Mutational analysis of an antibody Fv designed against an archaeal pyruvate synthase

The target was an archaeal pyruvate synthase, or possibly one domain of it: MLLTPTVDIIDIRFHGRAGQGVVTASRLLGEAAILNGKWVHAFPNFGPERMGAPVSAFTRISEEKFTVKTQIENPDVIVIIDPSLVKEEKYYAGLKPGGKIIVNSSVVPEVLLKFTLEYEVWIVDGDKISREYLGRTIANTVMLGSLLKVTNLVEIDDLISVLKDKFSGKIAEKNIKAINAAYEEVKII

The starting Fv had the following sequence: VH: EVQLVQSGAEVKKPGSSVKVSCKASGGSLSYSTISWVRQAPGQGLEWMGVILVILDMTNYAQKFQGRVTITADESTSTAYMELSSLRSEDTAVYYCARRFIGEGNKEYWGQGTLVTVSS VL: NFMLTQPHSVSESPGKTVTISCTRSSGSGLGQGYQWYQQRPGSAPTTVIYENDKRPSGVPDRFSGSIDSSSNSASLTISGLKTEDEADYYCQSGPGSAGRGVFGGGTKLTVL

Modelled complex:
Amino acid sequence: MLLTPTVDIIDIRFHGRAGQGVVTASRLLGEAAILNGKWVHAFPNFGPERMGAPVSAFTRISEEKFTVKTQIENPDVIVIIDPSLVKEEKYYAGLKPGGKIIVNSSVVPEVLLKFTLEYEVWIVDGDKISREYLGRTIANTVMLGSLLKVTNLVEIDDLISVLKDKFSGKIAEKNIKAINAAYEEVKII
Amino acid sequence: EVQLVQSGAEVKKPGSSVKVSCKASGGSLSYSTISWVRQAPGQGLEWMGVILVILDMTNYAQKFQGRVTITADESTSTAYMELSSLRSEDTAVYYCARRFIGEGNKEYWGQGTLVTVSS
Amino acid sequence: NFMLTQPHSVSESPGKTVTISCTRSSGSGLGQGYQWYQQRPGSAPTTVIYENDKRPSGVPDRFSGSIDSSSNSASLTISGLKTEDEADYYCQSGPGSAGRGVFGGGTKLTVL
Repeated sequence: MLLTPTVDIIDIRFHGRAGQGVVTASRLLGEAAILNGKWVHAFPNFGPERMGAPVSAFTRISEEKFTVKTQIENPDVIVIIDPSLVKEEKYYAGLKPGGKIIVNSSVVPEVLLKFTLEYEVWIVDGDKISREYLGRTIANTVMLGSLLKVTNLVEIDDLISVLKDKFSGKIAEKNIKAINAAYEEVKII
Repeated sequence: EVQLVQSGAEVKKPGSSVKVSCKASGGSLSYSTISWVRQAPGQGLEWMGVILVILDMTNYAQKFQGRVTITADESTSTAYMELSSLRSEDTAVYYCARRFIGEGNKEYWGQGTLVTVSS
Repeated sequence: NFMLTQPHSVSESPGKTVTISCTRSSGSGLGQGYQWYQQRPGSAPTTVIYENDKRPSGVPDRFSGSIDSSSNSASLTISGLKTEDEADYYCQSGPGSAGRGVFGGGTKLTVL
């Protein structure tokens, strides 16, 4: 029998608001990870809520099959999809030491500056990219482009394949351009 | 042009302290971090700690926790690193490095300060 | 907590390509971003690669960086080697954007 490899489970927590496709973003990452040959579990954190309320979702990715099914209390990566949540420290709670923060923001608020001492903090104006390429402020898939640049968890081509299967024609091409832009434009602070 | 000018070489006895200065020429330290890195003779680079100047917040390498204090004085555009309880293995060139917030490709290093610890 | 391991030395002829590895000791596949520094004798280090694969202004495009998450490693590749590339090279990674708290042991590059 082969040596049992060390299982490296990577947990991503997404934060946004109801109606912004937060759970969808979590699932799309999971689908891309499956194409990349990874083991995946994607799930919401909250039950039903009203439009506009804060919501979260999780994607768990591993190189190896895993059976542990516990709440994700300490993510490796936090993604803030909605700019209005960026200033609230509670959305960063539980991040593992040396973890990564990726935010949709046009500005750098003080709360992000202090996190730079312990965490990688990455910023992208996902709302601007969404308006430019998609004609709407819908940053959920856009933020996945930045996530792949920052974490290199899967190839961007895996995400592109998922998007082509999910959307057709011009819509797929617009989304592909948006995620490529977010991949290139995300920057560390 | 941004330059960092460090204080001159020092010779210290074991058990004493040293305070190395790092002055930014022509500018404020605001919106930047100042890191301190040392290099013992013939050895590699060793990160000691950092100050986020605008918030006056620091983070230190565990090895130096309790012995190192990093500060900044924005009125003089000068950062300081103080290392206490000196030992012979603390003999090194000490560098400061400045990075501007949100501009990852703009990192500037001081010329280095030799600190020699000998009896 | 982790260490970064580099080869102690590498050598190669002018005009050739060299790759310097940097392997992280911890088991996590998700590491912090990598920087690469060049240091000539008697001088302070200078950045040649930041954020895994980006070059600062003024660094020739024959310097490139890459990462391999599956082996938890980073690489600096220098193509078209010149005698002026002879230097010590350090990788860096670590907690926090501002902290960058771990250096590799350094690699002496000799250009023969």

The site comprised a helical stretch from Glu110 to Glu118, the following strand with Glu120 and Trp122, a patch around Lys100 and Thr151, and the C-terminal Ile188 and Ile189. Binder residues are marked HC (heavy chain) or LC (light chain), unmarked residues belong to the target, and numbering is sequential along each chain. All structures and outcomes came from prediction, and none was measured experimentally. Each mutant was built on, and compared with, the best design so far, termed the reference.

(1) LC G29N ranked worse than the starting design. In CDR-L1, the backbone of LC Gly29 had hydrogen-bonded to Asp8. The asparagine kept no lasting contact, and neighboring LC Leu30 lost its packing against Thr151. The loop may have relied on a backbone conformation that glycine adopts more easily.

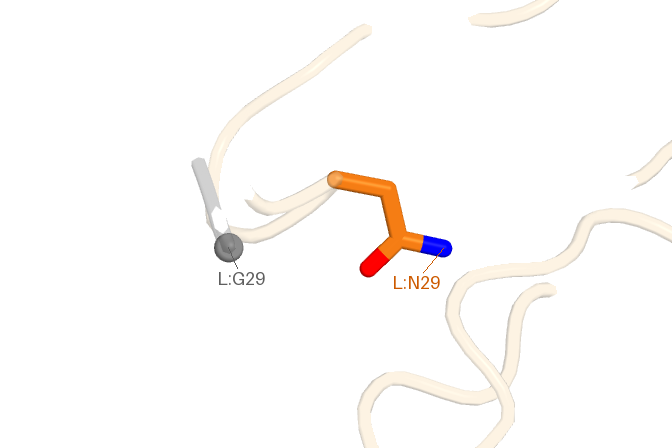
LC G29N, with the old binder laid onto the new pose, the old side chain gray and the new one orange; target residues, blue in close-ups, are too distant to appear here. In every panel, a dashed line is a polar contact in that particular model; a bond that most other predictions lack is treated as absent in the text.

(2) LC S97R was computed to be strongly unfavorable. LC Ser97, in CDR-L3, had hydrogen-bonded to the backbone of Thr116, Tyr119, Val121 and Ile189 while resting against Ile188. The mutant could not be placed reliably on the target, so its contacts were unknown. Arginine was probably too long for this enclosed position.

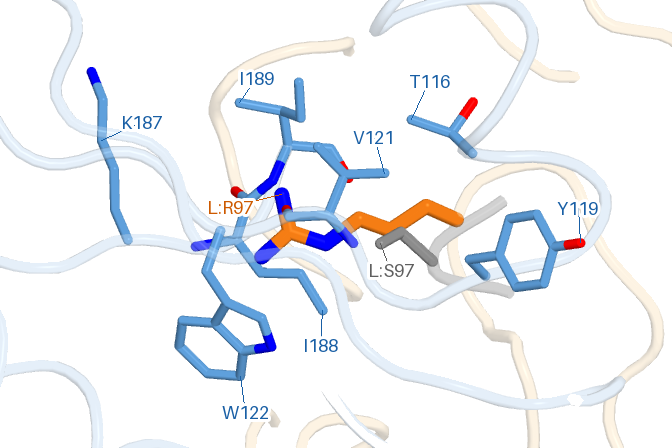
LC S97R, laid onto the earlier pose, among Thr116, Tyr119, Val121, Trp122, Ile188 and Ile189.

(3) With HC L55F/G102I, predicted affinity fell. The phenylalanine in CDR-H2 covered Glu110, Leu113 and Lys114 as leucine had, and the isoleucine in CDR-H3, like the glycine before it, only grazed the target's C-terminus. The added bulk thus found no new partners, while LC Glu51 parted from Trp122. Neither mutation was tested alone.

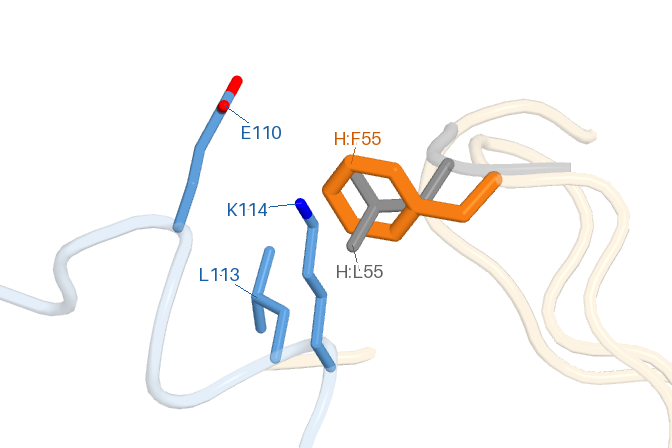
HC L55F beside Glu110, Leu113 and Lys114.

(4) LC L30M/S97H ranked about level with the reference. In CDR-L1, methionine retained Lys100 and Thr151 but exchanged Ile10 for Asp76 and Val77. The histidine lay against Thr116 and kept only the Ile189 hydrogen bond from the serine's network. Elsewhere, LC Gly33 lost its bond to Glu120, LC Glu51 its contact with Trp122, and LC Asp53 its salt bridge to Lys149. These losses left the neutral result unexplained, although the methionine may have compensated.

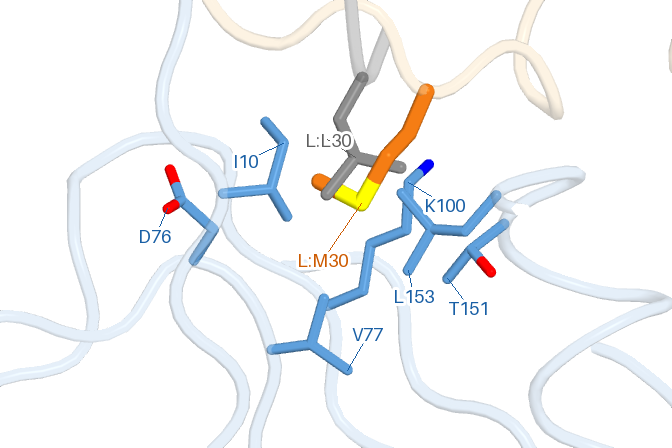
LC L30M with Ile10, Asp76, Val77, Lys100, Thr151 and Leu153.

(5) LC S28H left predicted affinity essentially unchanged. The CDR-L1 serine had only skimmed Asp8 and Ile10, whereas histidine packed against both and against Asp76, to which it also hydrogen-bonded. The cost of stripping water from these polar groups may have offset the new contacts.

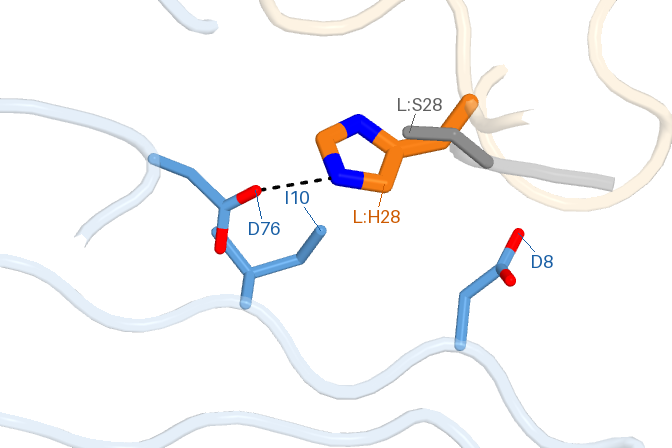
LC S28H near Asp8, Ile10 and Asp76.

(6) LC A98S ranked better and became the reference. The CDR-L3 alanine had packed against Thr116 and Leu117 and formed a main-chain hydrogen bond with Thr116. Serine preserved these contacts and added a hydrogen bond from its side chain to Thr116. Gaining a polar partner for so little extra volume plausibly outweighed the loss of contact between LC Glu51 and Trp122.

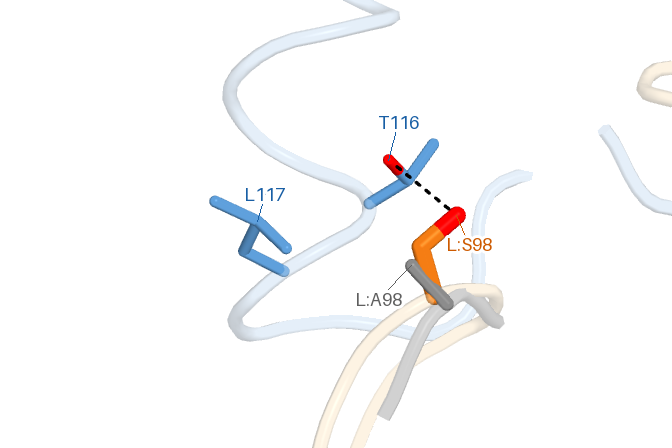
LC A98S beside Thr116 and Leu117.

(7) LC D53Q/K54W was computed to be neutral. In the new reference, LC Asp53 of CDR-L2 lay only marginally against Lys149, and glutamine gave up that contact. The tryptophan, replacing a lysine with no stable partner, packed against Lys149 instead. Any benefit may have been canceled by LC Glu51 approaching the similarly charged Glu120.

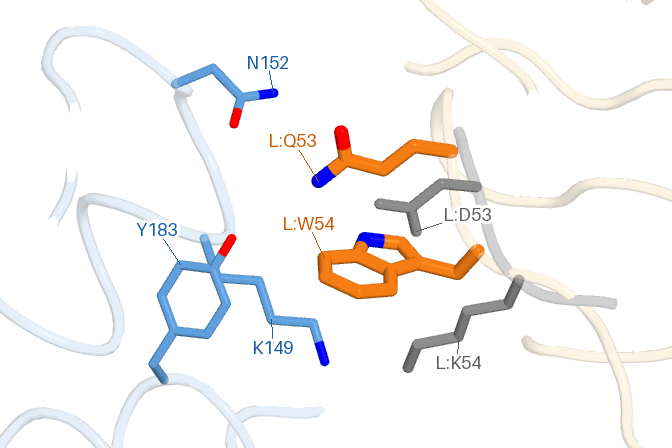
LC D53Q/K54W with Lys149, Asn152 and Tyr183.

(8) Predicted affinity fell with LC G96R. This CDR-L3 glycine had sat lightly against Thr116 and Glu118 to Glu120, whereas arginine merely brushed Ile188, and the pose shifted. HC Val50 and LC Ser98 gained interactions with Leu117, as did LC Pro95 with Tyr119. However, HC Met57 left Leu117, HC Ile101 left Leu113, and LC Ser97 lost its main-chain bond to Thr116. The long side chain apparently could not fit without displacing the binder.

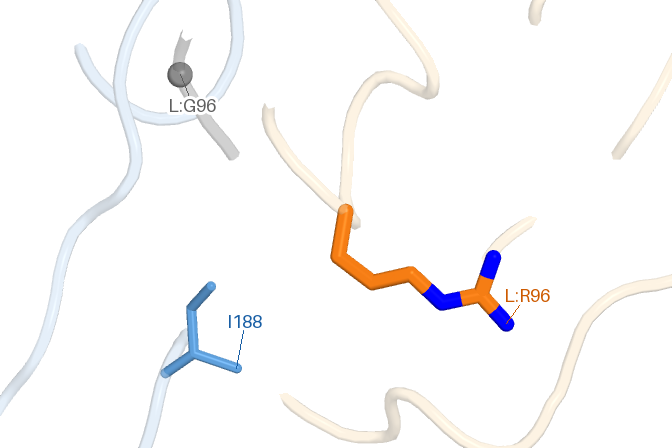
LC G96R near Ile188, with the old binder laid onto the new pose.

(9) HC N105L was computed to be favorable and was carried forward. The asparagine in CDR-H3 had made no persistent contact, but leucine reached Ile188, a suitable partner for an aliphatic side chain. LC Ser28 also settled against Ile10, and LC Arg100 formed a salt bridge with Glu120, so part of the gain may have been indirect.

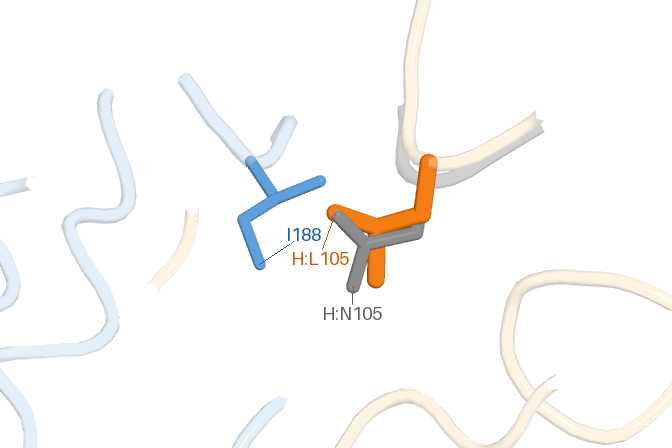
HC N105L beside Ile188.

(10) The mutant HC R99F/LC G31W ranked far worse. HC Arg99, in CDR-H3, had been in slight contact with Ile189, which phenylalanine did not maintain. In CDR-L1, the tryptophan backbone bonded to Lys100 in place of the glycine's bond with Thr151, and LC Ser28 left Ile10. Removing a positive charge near the target's C-terminus or introducing a rigid ring into the loop could have been responsible, but the effects were not separated.

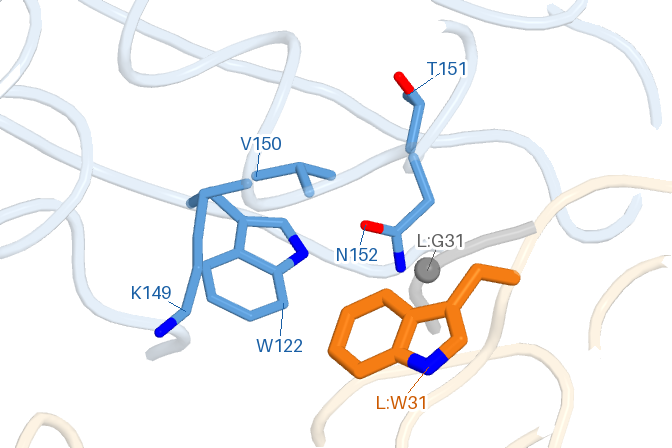
LC G31W with Trp122 and Lys149 to Asn152.

(11) HC L105F was computed to be unfavorable. Phenylalanine contacted Ile188 as leucine had, but the packing of LC Ser28 against Ile10 and the salt bridge from LC Arg100 to Glu120 both disappeared. Shape therefore seemed to matter alongside hydrophobicity, with the larger, flat ring perhaps altering how the light chain was seated.

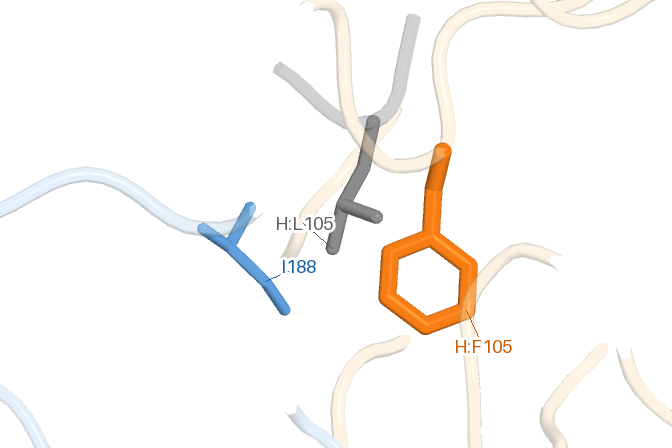
HC L105F beside Ile188.

(12) For HC Y31L/LC S98L, predicted affinity fell. HC Tyr31, in CDR-H1, had rested on Leu113, which the shorter leucine did not hold. At LC position 98, leucine kept the main-chain bond to Thr116, lacked the hydroxyl bond, and traded Leu117 for Ile189. LC Gly99 gained a backbone bond with Thr116, but HC Asn59 lost its bond to Leu117 and LC Arg100 its salt bridge. Either mutation could have accounted for the decline.

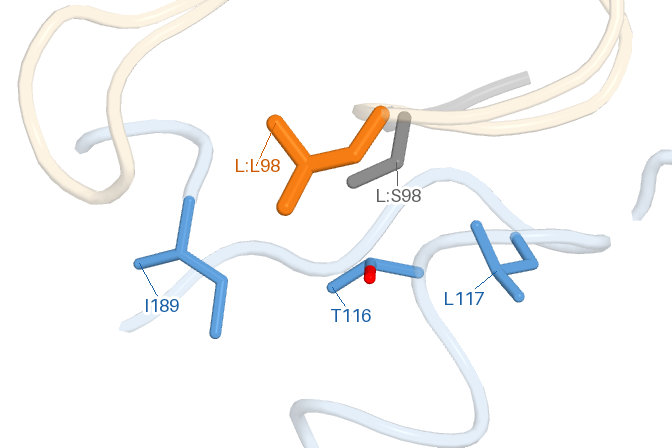
LC S98L with Thr116, Leu117 and Ile189.

(13) With LC G31R/G33L, predicted affinity rose, and this mutant became the reference. Arginine retained the glycine's main-chain bond with Thr151, added hydrogen bonds to Lys100 and the Lys149 backbone, and packed along Thr151 and Asn152, despite the nearby positive charge of Lys149. Further along CDR-L1, leucine covered Glu120 and Trp122, where glycine had scarcely reached Glu120. LC Leu30 gained Val77, while LC Ser28 lost Ile10 and LC Arg100 lost Glu120. Both new side chains appeared to fill unused space, although neither could be credited individually.

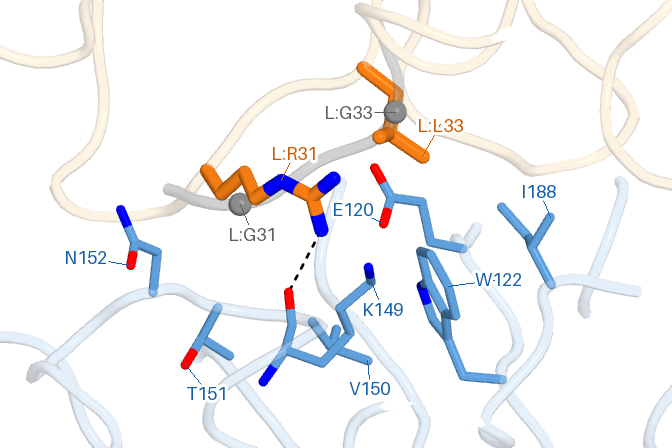
LC G31R/G33L with Glu120, Trp122, Lys149 to Asn152, and Ile188.

(14) LC P95E/S98A ranked about the same as the reference. In CDR-L3, the proline's main-chain bond with Glu120 gave way to glutamate packing against the target's Gly98. Alanine lost only the side-chain bond to Thr116. Since serine had earlier outranked alanine here, either the glutamate compensated or the hydroxyl mattered less in this background.

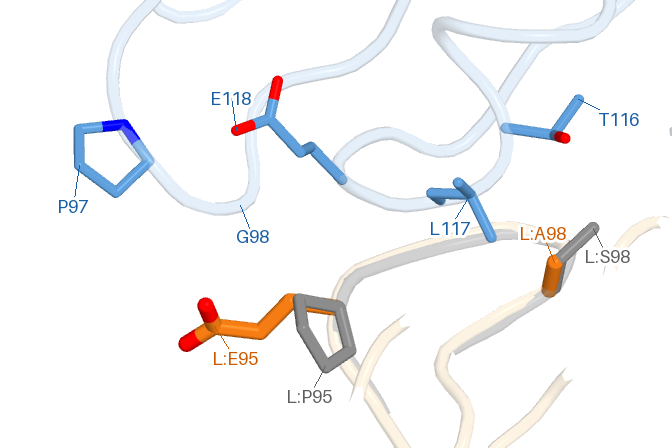
LC P95E/S98A with the target's Pro97, Gly98 and Thr116 to Glu118.

(15) HC T58G was computed to be neutral. Threonine and glycine alike lay at the edge of contact with Leu117, suggesting that this CDR-H2 side chain contributed little. Adjacent HC Met57 stopped packing against Leu117 without evident cost.

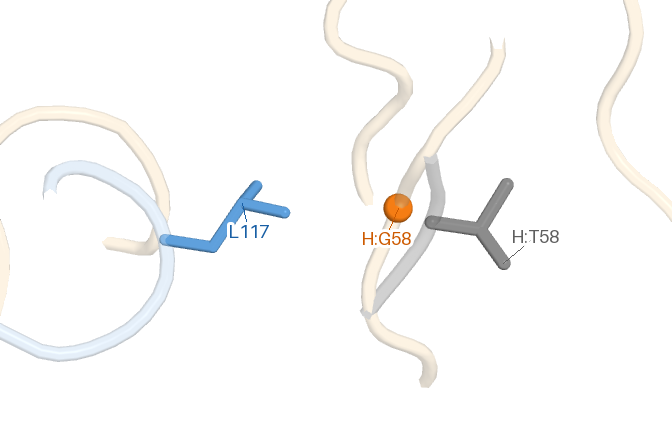
HC T58G near Leu117.

(16) Predicted affinity held steady with LC G99D. Like the CDR-L3 glycine, aspartate made only glancing contact with Thr116 and Leu117, so its charge probably remained solvated. LC Arg31 gained contact with Val150, while LC Pro95 lost its main-chain bond with Glu120.

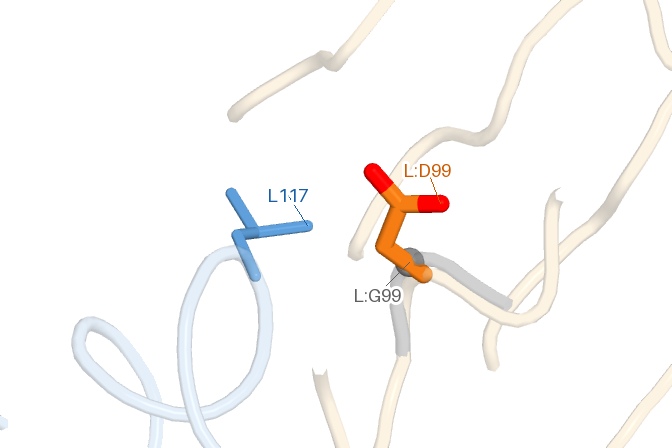
LC G99D near Leu117.

The best design was mutant 13, which carried HC N105L and LC G31R/G33L/A98S. It ranked far better than the start, and its interface was predicted with confidence. Its sequence was: VH: EVQLVQSGAEVKKPGSSVKVSCKASGGSLSYSTISWVRQAPGQGLEWMGVILVILDMTNYAQKFQGRVTITADESTSTAYMELSSLRSEDTAVYYCARRFIGEGLKEYWGQGTLVTVSS VL: NFMLTQPHSVSESPGKTVTISCTRSSGSGLRQLYQWYQQRPGSAPTTVIYENDKRPSGVPDRFSGSIDSSSNSASLTISGLKTEDEADYYCQSGPGSSGRGVFGGGTKLTVL

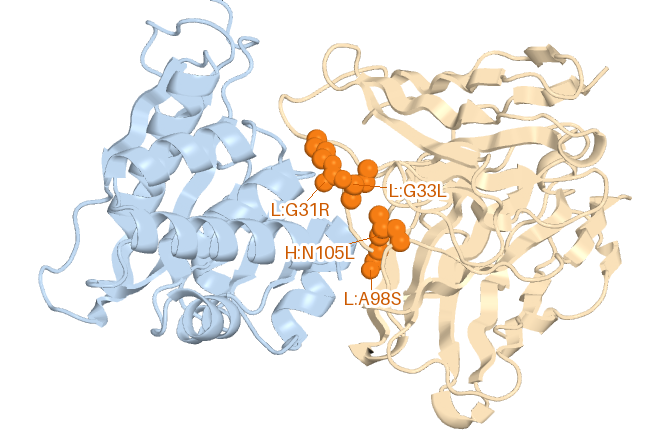
The final complex, with the target pale blue, the binder pale orange and side chains that differ from the start shown as orange spheres.

Taken together, the predictions favored nonpolar cover over the target's hydrophobic side chains, combined with hydrogen bonds to its backbone. In the final model, HC Tyr31, Leu52, Leu55, Met57 and Ile101 covered the helical face around Leu113 and Leu117. Against Ile188, leucine at HC position 105 was preferred to both asparagine and phenylalanine. Near Thr116, CDR-L3 was well served by small residues, namely glycine at LC position 96 and serines at LC positions 97 and 98, although histidine at 97 and alanine at 98 were each tolerated alongside another mutation. CDR-L1 did best with LC Gly29 retained, an aliphatic residue at LC position 30, and the pair LC Arg31 and LC Leu33 reaching the Thr151 region and Trp122.

The predictions disfavored arginine at LC positions 96 and 97, asparagine at LC position 29, and the combinations HC R99F/LC G31W, HC L55F/G102I and HC Y31L/LC S98L. Additional contacts at the rim, as at LC positions 28 and 54, did not suffice to raise predicted affinity.